Reshaping a nanobody against a nucleotide kinase

The target, a nucleotide kinase from Methanomicrobiales: MSKDISEISGRSSPLFIITGEQGEGKTTYLKQILDKLSNEDIRMSGIAAPGYFQDGLRSGFDLIDIATGKSTELCSIVKTPDSELYGRYYFMNSGISFGCNAILNPLKIGKTDLVVIDEVGRFELNGVMWAGCIDLLYEMNHPPMIWTVRRCFVDAVLKRWPYPKSVIVEINSVPQSDVIPEILHEIRQFRSISPLKCK

The starting nanobody: EVQLVESGGGVVQPGGSLRLSCAASGSISRNFFMAWYRQAPGKQRELVALIINRDIIESADSVKGRFTISRVNAKDTVYLQMNSLRPEDTALYYCYMAFFSSDGGSSYWGQGTLVTVSS

Predicted structure:
Amino acid sequence: MSKDISEISGRSSPLFIITGEQGEGKTTYLKQILDKLSNEDIRMSGIAAPGYFQDGLRSGFDLIDIATGKSTELCSIVKTPDSELYGRYYFMNSGISFGCNAILNPLKIGKTDLVVIDEVGRFELNGVMWAGCIDLLYEMNHPPMIWTVRRCFVDAVLKRWPYPKSVIVEINSVPQSDVIPEILHEIRQFRSISPLKCK
Amino acid sequence: EVQLVESGGGVVQPGGSLRLSCAASGSISRNFFMAWYRQAPGKQRELVALIINRDIIESADSVKGRFTISRVNAKDTVYLQMNSLRPEDTALYYCYMAFFSSDGGSSYWGQGTLVTVSS
Repeated sequence: MSKDISEISGRSSPLFIITGEQGEGKTTYLKQILDKLSNEDIRMSGIAAPGYFQDGLRSGFDLIDIATGKSTELCSIVKTPDSELYGRYYFMNSGISFGCNAILNPLKIGKTDLVVIDEVGRFELNGVMWAGCIDLLYEMNHPPMIWTVRRCFVDAVLKRWPYPKSVIVEINSVPQSDVIPEILHEIRQFRSISPLKCK
Repeated sequence: EVQLVESGGGVVQPGGSLRLSCAASGSISRNFFMAWYRQAPGKQRELVALIINRDIIESADSVKGRFTISRVNAKDTVYLQMNSLRPEDTALYYCYMAFFSSDGGSSYWGQGTLVTVSS
């Protein structure tokens, strides 16, 4: 039975995809954008997932709630009772729940102008990690979003969640100074036609 | 291989209730994500309700307060309790589940169960 998700019609909301290869600095590029946007009157939410190293090897990822600045461990090479093995990392169930709440809660109370998801990739294409959060957002009149996506997954991600109004930002060829005005424009457009539902 | 089997669809009058169920069969890893989608004639498939990581439960605005998704502990079975049904809820309802696996996850669709709301 063919029940391909790609049969879902496209979403008209703006989406910025920051793309590059693993290790090319997508998270650093994202941080620099968010730092510059923080100088504007913009409420930002969602998640960032910086990796950490131990003895020269990437030993896991943390997860940062962008709205609050709070963090938790997402995954580690060290097993805990709350974790499940996924490739070479043990993913913490509490970390996953923390991330989903960081994505969803500010939207439910109307206190976000920009939603950030670092990173959308193979896990989400397979229906795990942030996929359910994205599915829910896809049904909403959500604000502009930024996703980080490895280059090899961009086409599959946009097939899974069609966004005709997507902007692909290749980190090696597009300076942040070119992108930030576009992001600000879309945020201002969203604010002007989508009044706050509650405070 | 995993197969998802839905049941509980049927014809009901406006204001009525139905309970859909979906069970996964086969030897499977830990269930991560369970959801119901629906597709009405001539419309796009849309999310109805979901459970993420066994503890995050959400529903689409169009059904909020009327539909409740739930799961059975220790089993890969999900339910959709549909109350206060309206003609616009008429659709083919699909179960969707995703599971953790060593390959980064796997996901499956059911065949769909038809819900018709008419007087």

Numbering runs sequentially along each chain, without an antibody scheme. The target site spans helical residues from N93 to K108 and G132 to E139, a strand at E84 to Y86, and the region from R122 to M129. Every structure and binding outcome here is computed, and none is measured. Replacements are always in the binder, and each design is built on the running best and compared with it.

1. Q: Would R30K with D55Y tighten or loosen the grip on the target? A: Loosen it greatly, the prediction says. In CDR1, R30 forms a salt bridge with target E84, which lysine only brushes. In CDR2, tyrosine rests against target S97 without the hydrogen bond D55 makes. Either lost polar contact could be responsible, and the starting design remains the running best.

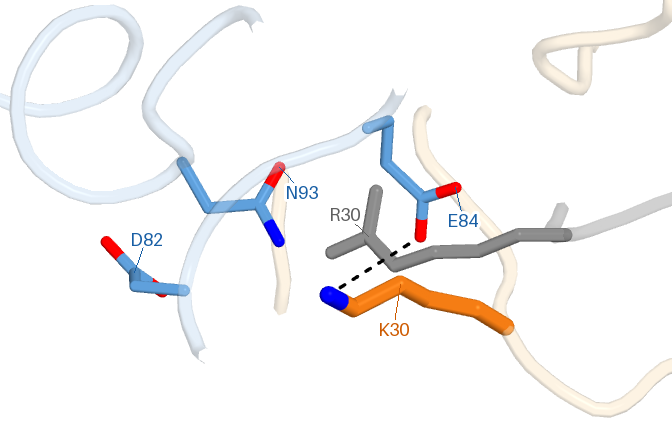
R30K near target D82, E84 and N93, with the old side chain gray, the new one orange and target residues blue. In every panel, a dashed line is a polar contact in that particular model; the description keeps to bonds found in a majority of the models.

2. Q: Should F32I with S107Q be avoided? A: No, the pair boosts predicted binding. In CDR1, isoleucine keeps phenylalanine's contacts with target I96 and V128 but gives up M129. In CDR3, S107 hardly reaches target N126, whereas the longer glutamine lies against it and hydrogen-bonds to the target's L125 backbone. That reach may help, though the replacements are not separated. Both carry forward.

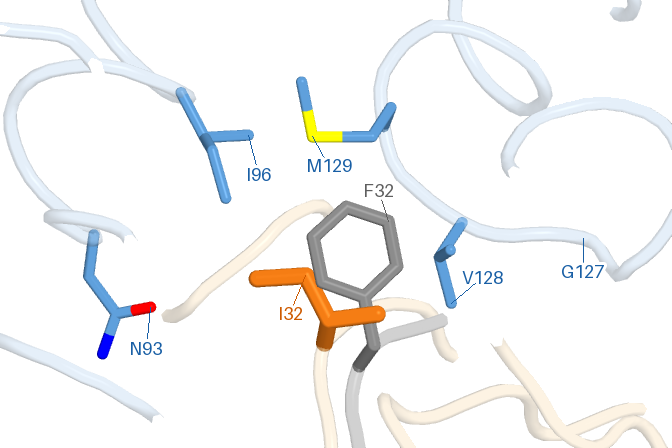
F32I near target N93, I96, G127, V128 and M129.

3. Q: Suppose we introduce F100P; what happens to binding? A: It is predicted to increase. This CDR3 phenylalanine sits against hydrophobic target residues I96, F123, V128 and M129, while proline lies against target E84 and Y86. Leaving a greasy patch sounds costly, but proline restricts the backbone and may hold the loop in a useful shape. F100P joins the running best.

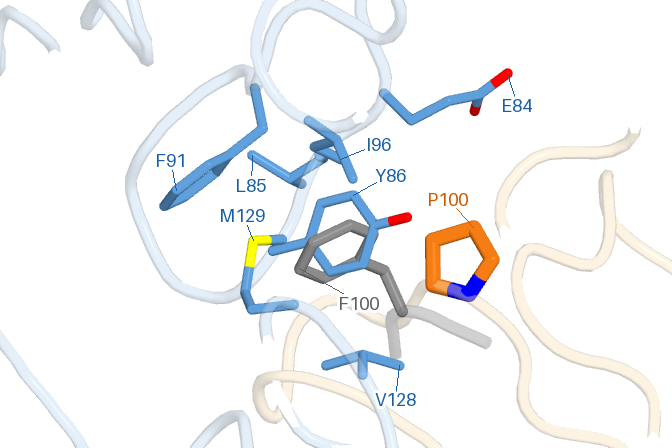
F100P near target E84, Y86, I96, V128 and M129.

4. Q: Is the N53H, E58Y variant an upgrade or a downgrade? A: A large downgrade in predicted binding. In CDR2, N53 hydrogen-bonds to target S97 and the N93 backbone, while histidine merely rests on N93. Tyrosine retains E58's contact with target L136 and adds L104, but cannot form its salt bridge with target K108. The extra packing seems poor compensation, and neither replacement is kept.

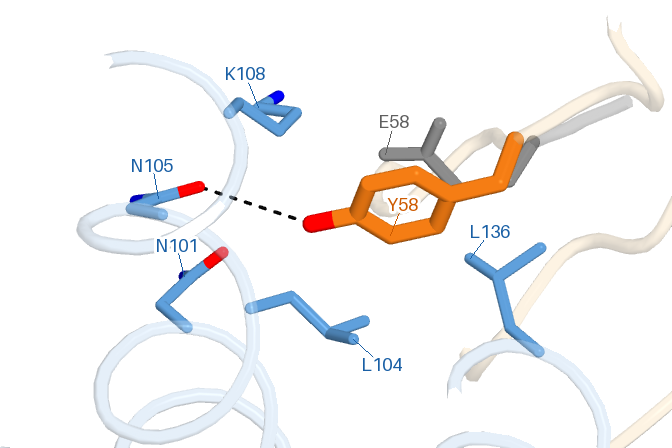
E58Y near target L104, K108 and L136.

5. Q: Is the F33D, A98L variant going to bind worse? A: Yes, far worse in the prediction. F33 in CDR1 lies against target G132, and A98 in CDR3 against target G127. The variant cannot be placed reliably, so its contacts offer no explanation. Glycines allow a close approach, which may leave little tolerance for a new charge or a larger side chain. Both are dropped.

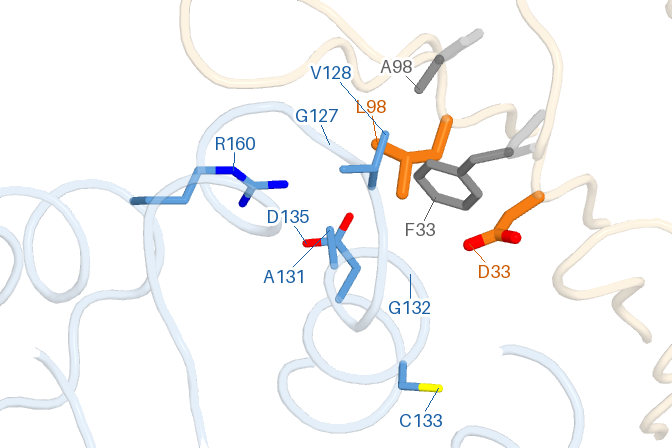
F33D and A98L near target G127, G132 and D135.

6. Q: Would N53H with S101T tighten or loosen the grip? A: Loosen it, by the model's account. Histidine hydrogen-bonds to target N93 but loses asparagine's bond to target S97. In CDR3, S101 shares a backbone-to-backbone hydrogen bond with target G87, which threonine only grazes. Its branched side chain may disturb that pairing, though either replacement could matter. The running best stands.

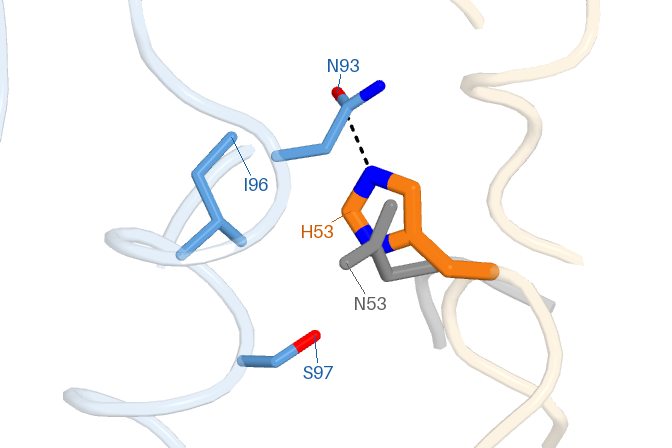
N53H near target N93, I96 and S97.

7. Q: Should I32F be avoided? A: Not necessarily; it is predicted to be about neutral. Isoleucine touches target I96, whereas the restored phenylalanine finds no lasting contact, and binder R30 comes off target E84. Neither contact appears essential here. This hints that S107Q drove the gain in design 2, although position 100 has changed since. I32 stays.

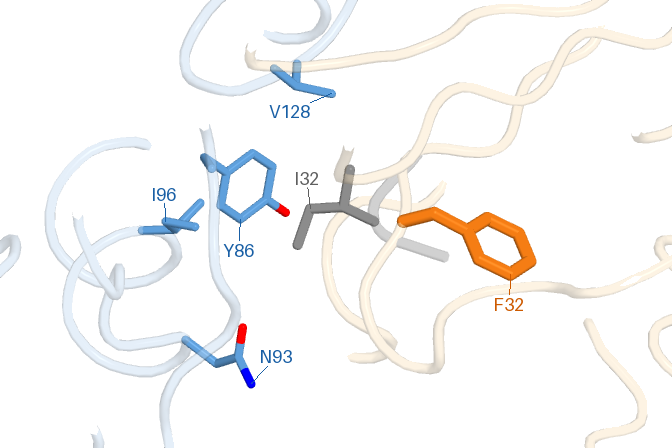
I32F near target Y86, N93, I96 and V128.

8. Q: What happens if we introduce I56L and P100L? A: Predicted binding falls sharply. In CDR2, leucine keeps I56's contact with target C100 but loses S97. L100 leaves target E84 and Y86 for F91, F123, V128 and M129. Binder Y96 gains a hydrogen bond to the target's G127 backbone, but binder A98 leaves G127 and Q107 loses its bond to target L125. Filling the hydrophobic patch may displace CDR3, though I56L could share the blame. Neither is kept.

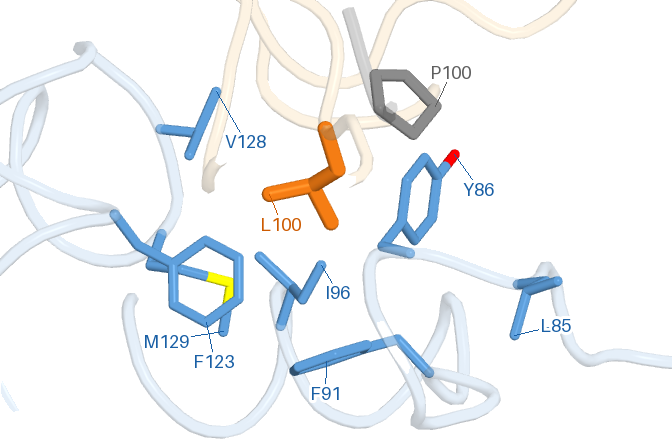
P100L near target Y86, F91, F123, V128 and M129.

9. Q: Is E58Y alone an upgrade or a downgrade? A: A steep downgrade, as modelled. Tyrosine hydrogen-bonds to target N101 and N105 and touches L104, K108 and L136, yet the salt bridge to K108 is gone. Binder D55 also loses target S97, and binder I56 loses target C100. The charge pair probably anchors CDR2 better than these added contacts can. This replacement could by itself account for design 4, and E58 stays.

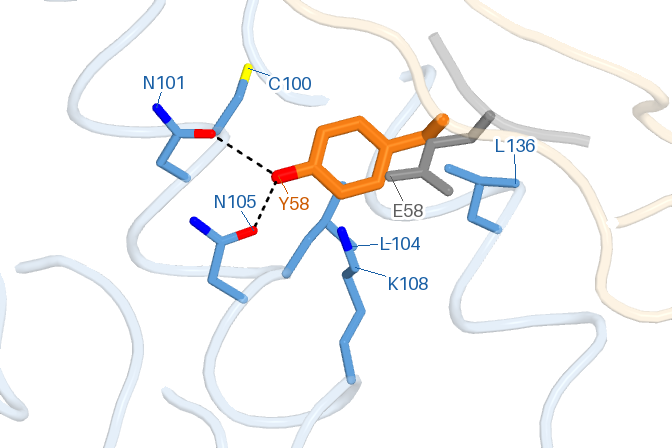
E58Y near target N101, L104, N105, K108 and L136.

10. Q: Is the E58R, P100S variant going to bind worse? A: Yes, much worse, the model suggests. No trustworthy arrangement emerges, so we can only reason from the old contacts. Arginine would put a positive charge where glutamate pairs with target K108, and serine would loosen the backbone where proline meets target E84 and Y86. Both are discarded.

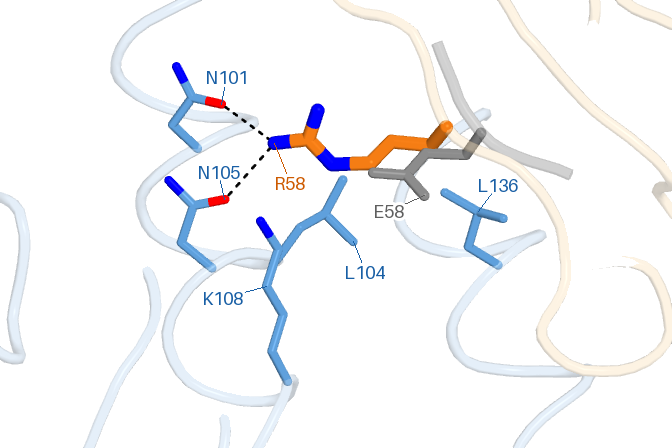
E58R near target L104, K108 and L136.

11. Q: Would S102Q with D103V tighten or loosen the grip? A: Loosen it, in the prediction. In CDR3, S102 pairs its backbone with that of target G87, and glutamine loses this bond. D103 only skims target R122 and N126, while V103 gains a backbone hydrogen bond to N126. Binder R30 also leaves target E84. As in design 6, a weaker result accompanies a lost G87 bond, suggesting that this pairing matters. The running best is unchanged.

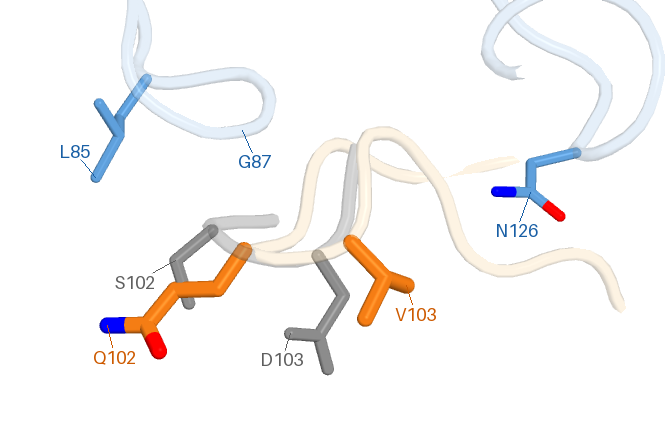
S102Q and D103V near target L85, G87 and N126.

12. Q: Should I56Y with G105N be avoided? A: Yes, predicted binding drops heavily. I56 fits against target S97 and C100, and G105 in CDR3 passes lightly by target N126 and V128. Both new side chains are larger and might crowd the interface, but the model finds no dependable placement to show it. Neither carries forward.

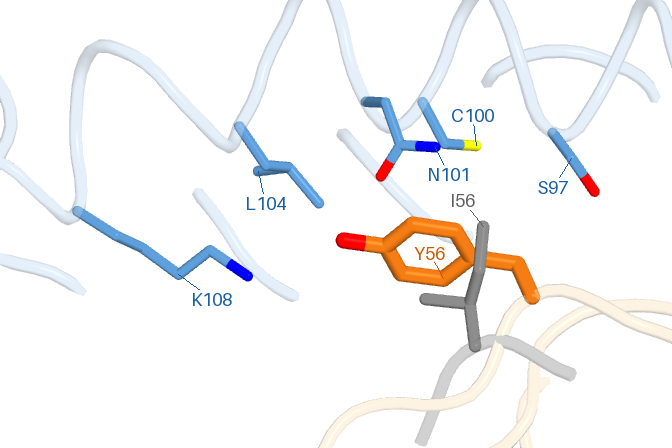
I56Y near target S97, C100, N101 and L104.

13. Q: Suppose we introduce D55F; what happens? A: A large decrease in binding is expected. Aspartate hydrogen-bonds to target S97, while phenylalanine makes no persistent contact. Binder A98 loses target G127, and a new bond from framework Q44 to target R11 does not rescue the design. Together with design 1, this suggests that position 55 suits a small hydrogen-bond acceptor better than a ring. D55 stays.

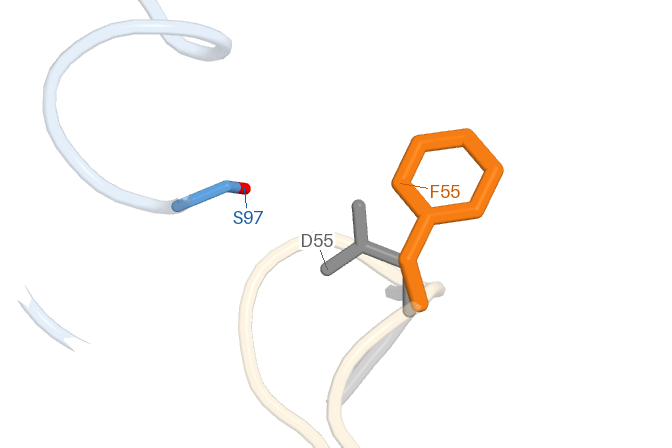
D55F near target S97.

14. Q: Is the F33N, N53H variant an upgrade or a downgrade? A: A predicted upgrade. Asparagine trades F33's packing on target G132 for a hydrogen bond to the target's G127 backbone. H53 preserves the bond to the target's N93 backbone and lies against I96 and S97, giving up the S97 hydrogen bond. Binder L47 gains target E139 and binder I52 gains target C133, while framework E46 moves away from E139, a like charge. Binder R30 and Y37 lose target E84 and D135, respectively. N53H fared poorly with other partners, so its value may depend on context, but neither replacement is isolated. Both enter the running best.

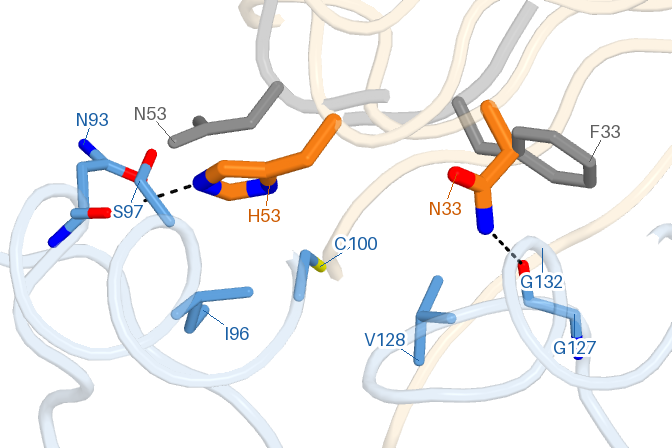
F33N and N53H near target N93, I96, S97, G127 and G132.

15. Q: Is the G105A variant going to bind worse? A: Yes, worse, as computed. Alanine presses on target N126 and V128, which glycine scarcely meets, and binder Y37 and L47 gain target D135 and L136. However, binder S101 loses its backbone bond to target G87, and E46 again approaches target E139. Even a methyl group may be enough to shift the loop, so G105 stays.

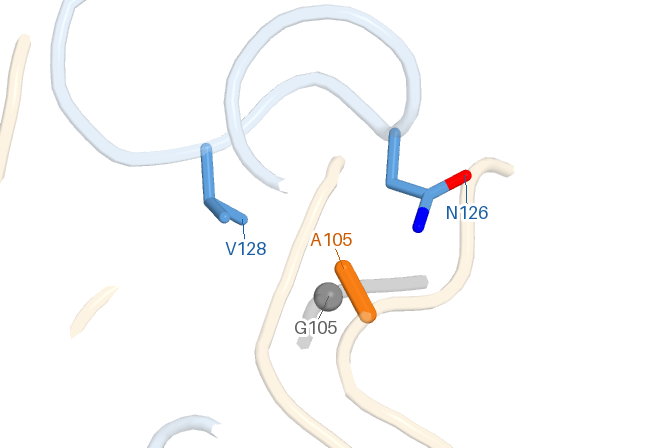
G105A near target N126 and V128.

16. Q: Would R54T with A98V tighten or loosen the grip? A: Loosen it considerably, the model says. CDR2 position 54 is marginal either way, with arginine skirting target N93 and threonine target S97. Valine loses alanine's close fit on target G127, and the binder shifts. Despite new hydrogen bonds to target Y86 and R160, binder H53 loses target N93 and S97, and P100 loses Y86. With design 5, this suggests little room at position 98, though neither design tests it alone. Both are dropped.

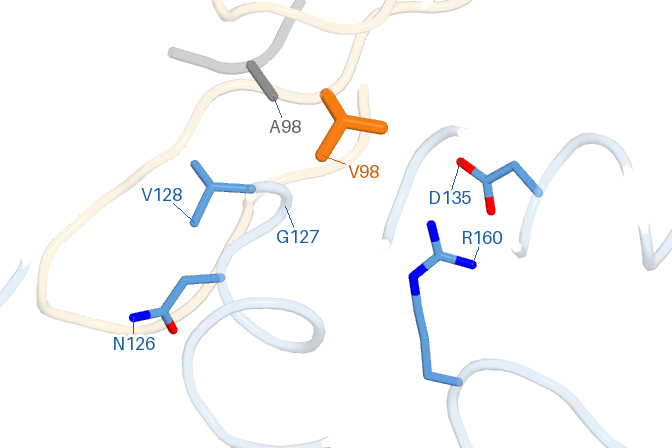
A98V near target G127, D135 and R160.

17. Q: Should H53T with E58M be avoided? A: Yes, predicted binding declines steeply. Threonine touches target I96 and hydrogen-bonds to S97, but loses histidine's bond to the N93 backbone. Methionine meets target L104 and L136 yet cannot pair with K108. Binder Y37 and L47 gain target D135, while E46 nears target E139. The missing salt bridge is a likely contributor, given design 9. The running best holds.

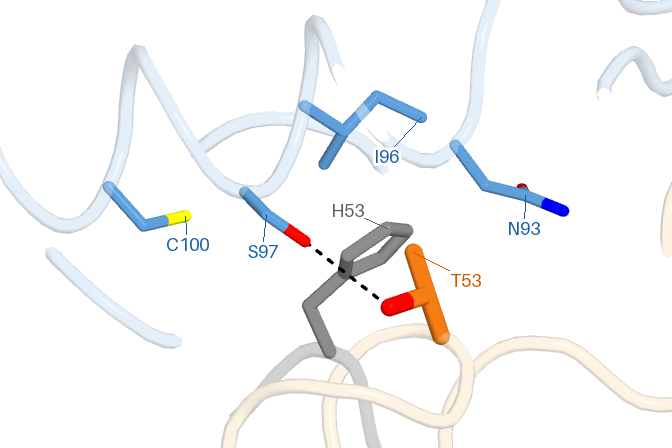
H53T near target N93, I96, S97 and C100.

The overall best is design 14, carrying F32I, F33N, N53H, F100P and S107Q. It is predicted to bind far better than the start, with a confidently modelled interface.

Its sequence: EVQLVESGGGVVQPGGSLRLSCAASGSISRNINMAWYRQAPGKQRELVALIIHRDIIESADSVKGRFTISRVNAKDTVYLQMNSLRPEDTALYYCYMAFPSSDGGSQYWGQGTLVTVSS

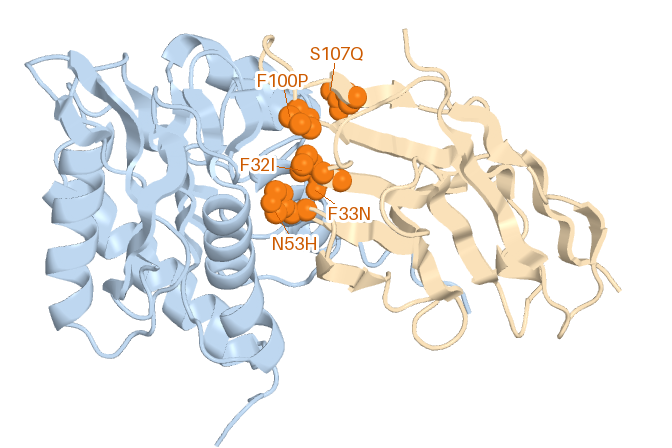
The final complex, with the target pale blue, the binder pale orange and side chains that differ from the start as orange spheres.

What does this target want? In CDR2, the predictions favor a negative charge at binder 58 for target K108, a small acceptor such as D55, and isoleucine at 56 against target C100 and L104. They favor polar N33 and H53 as a pair, bonding to the target backbone at G127 and N93. In CDR3, they favor a small A98 against target G127, a rigid P100 against Y86, serines at 101 and 102 near the G87 backbone, glycine at 105, and a long polar Q107 reaching the L125 backbone. Position 32 accepts isoleucine or phenylalanine. The predictions argue against aromatic rings at 55, losing the charge at 58, and added bulk at 105 or probably 98. Extra packing repeatedly fails to compensate for a lost salt bridge or backbone hydrogen bond.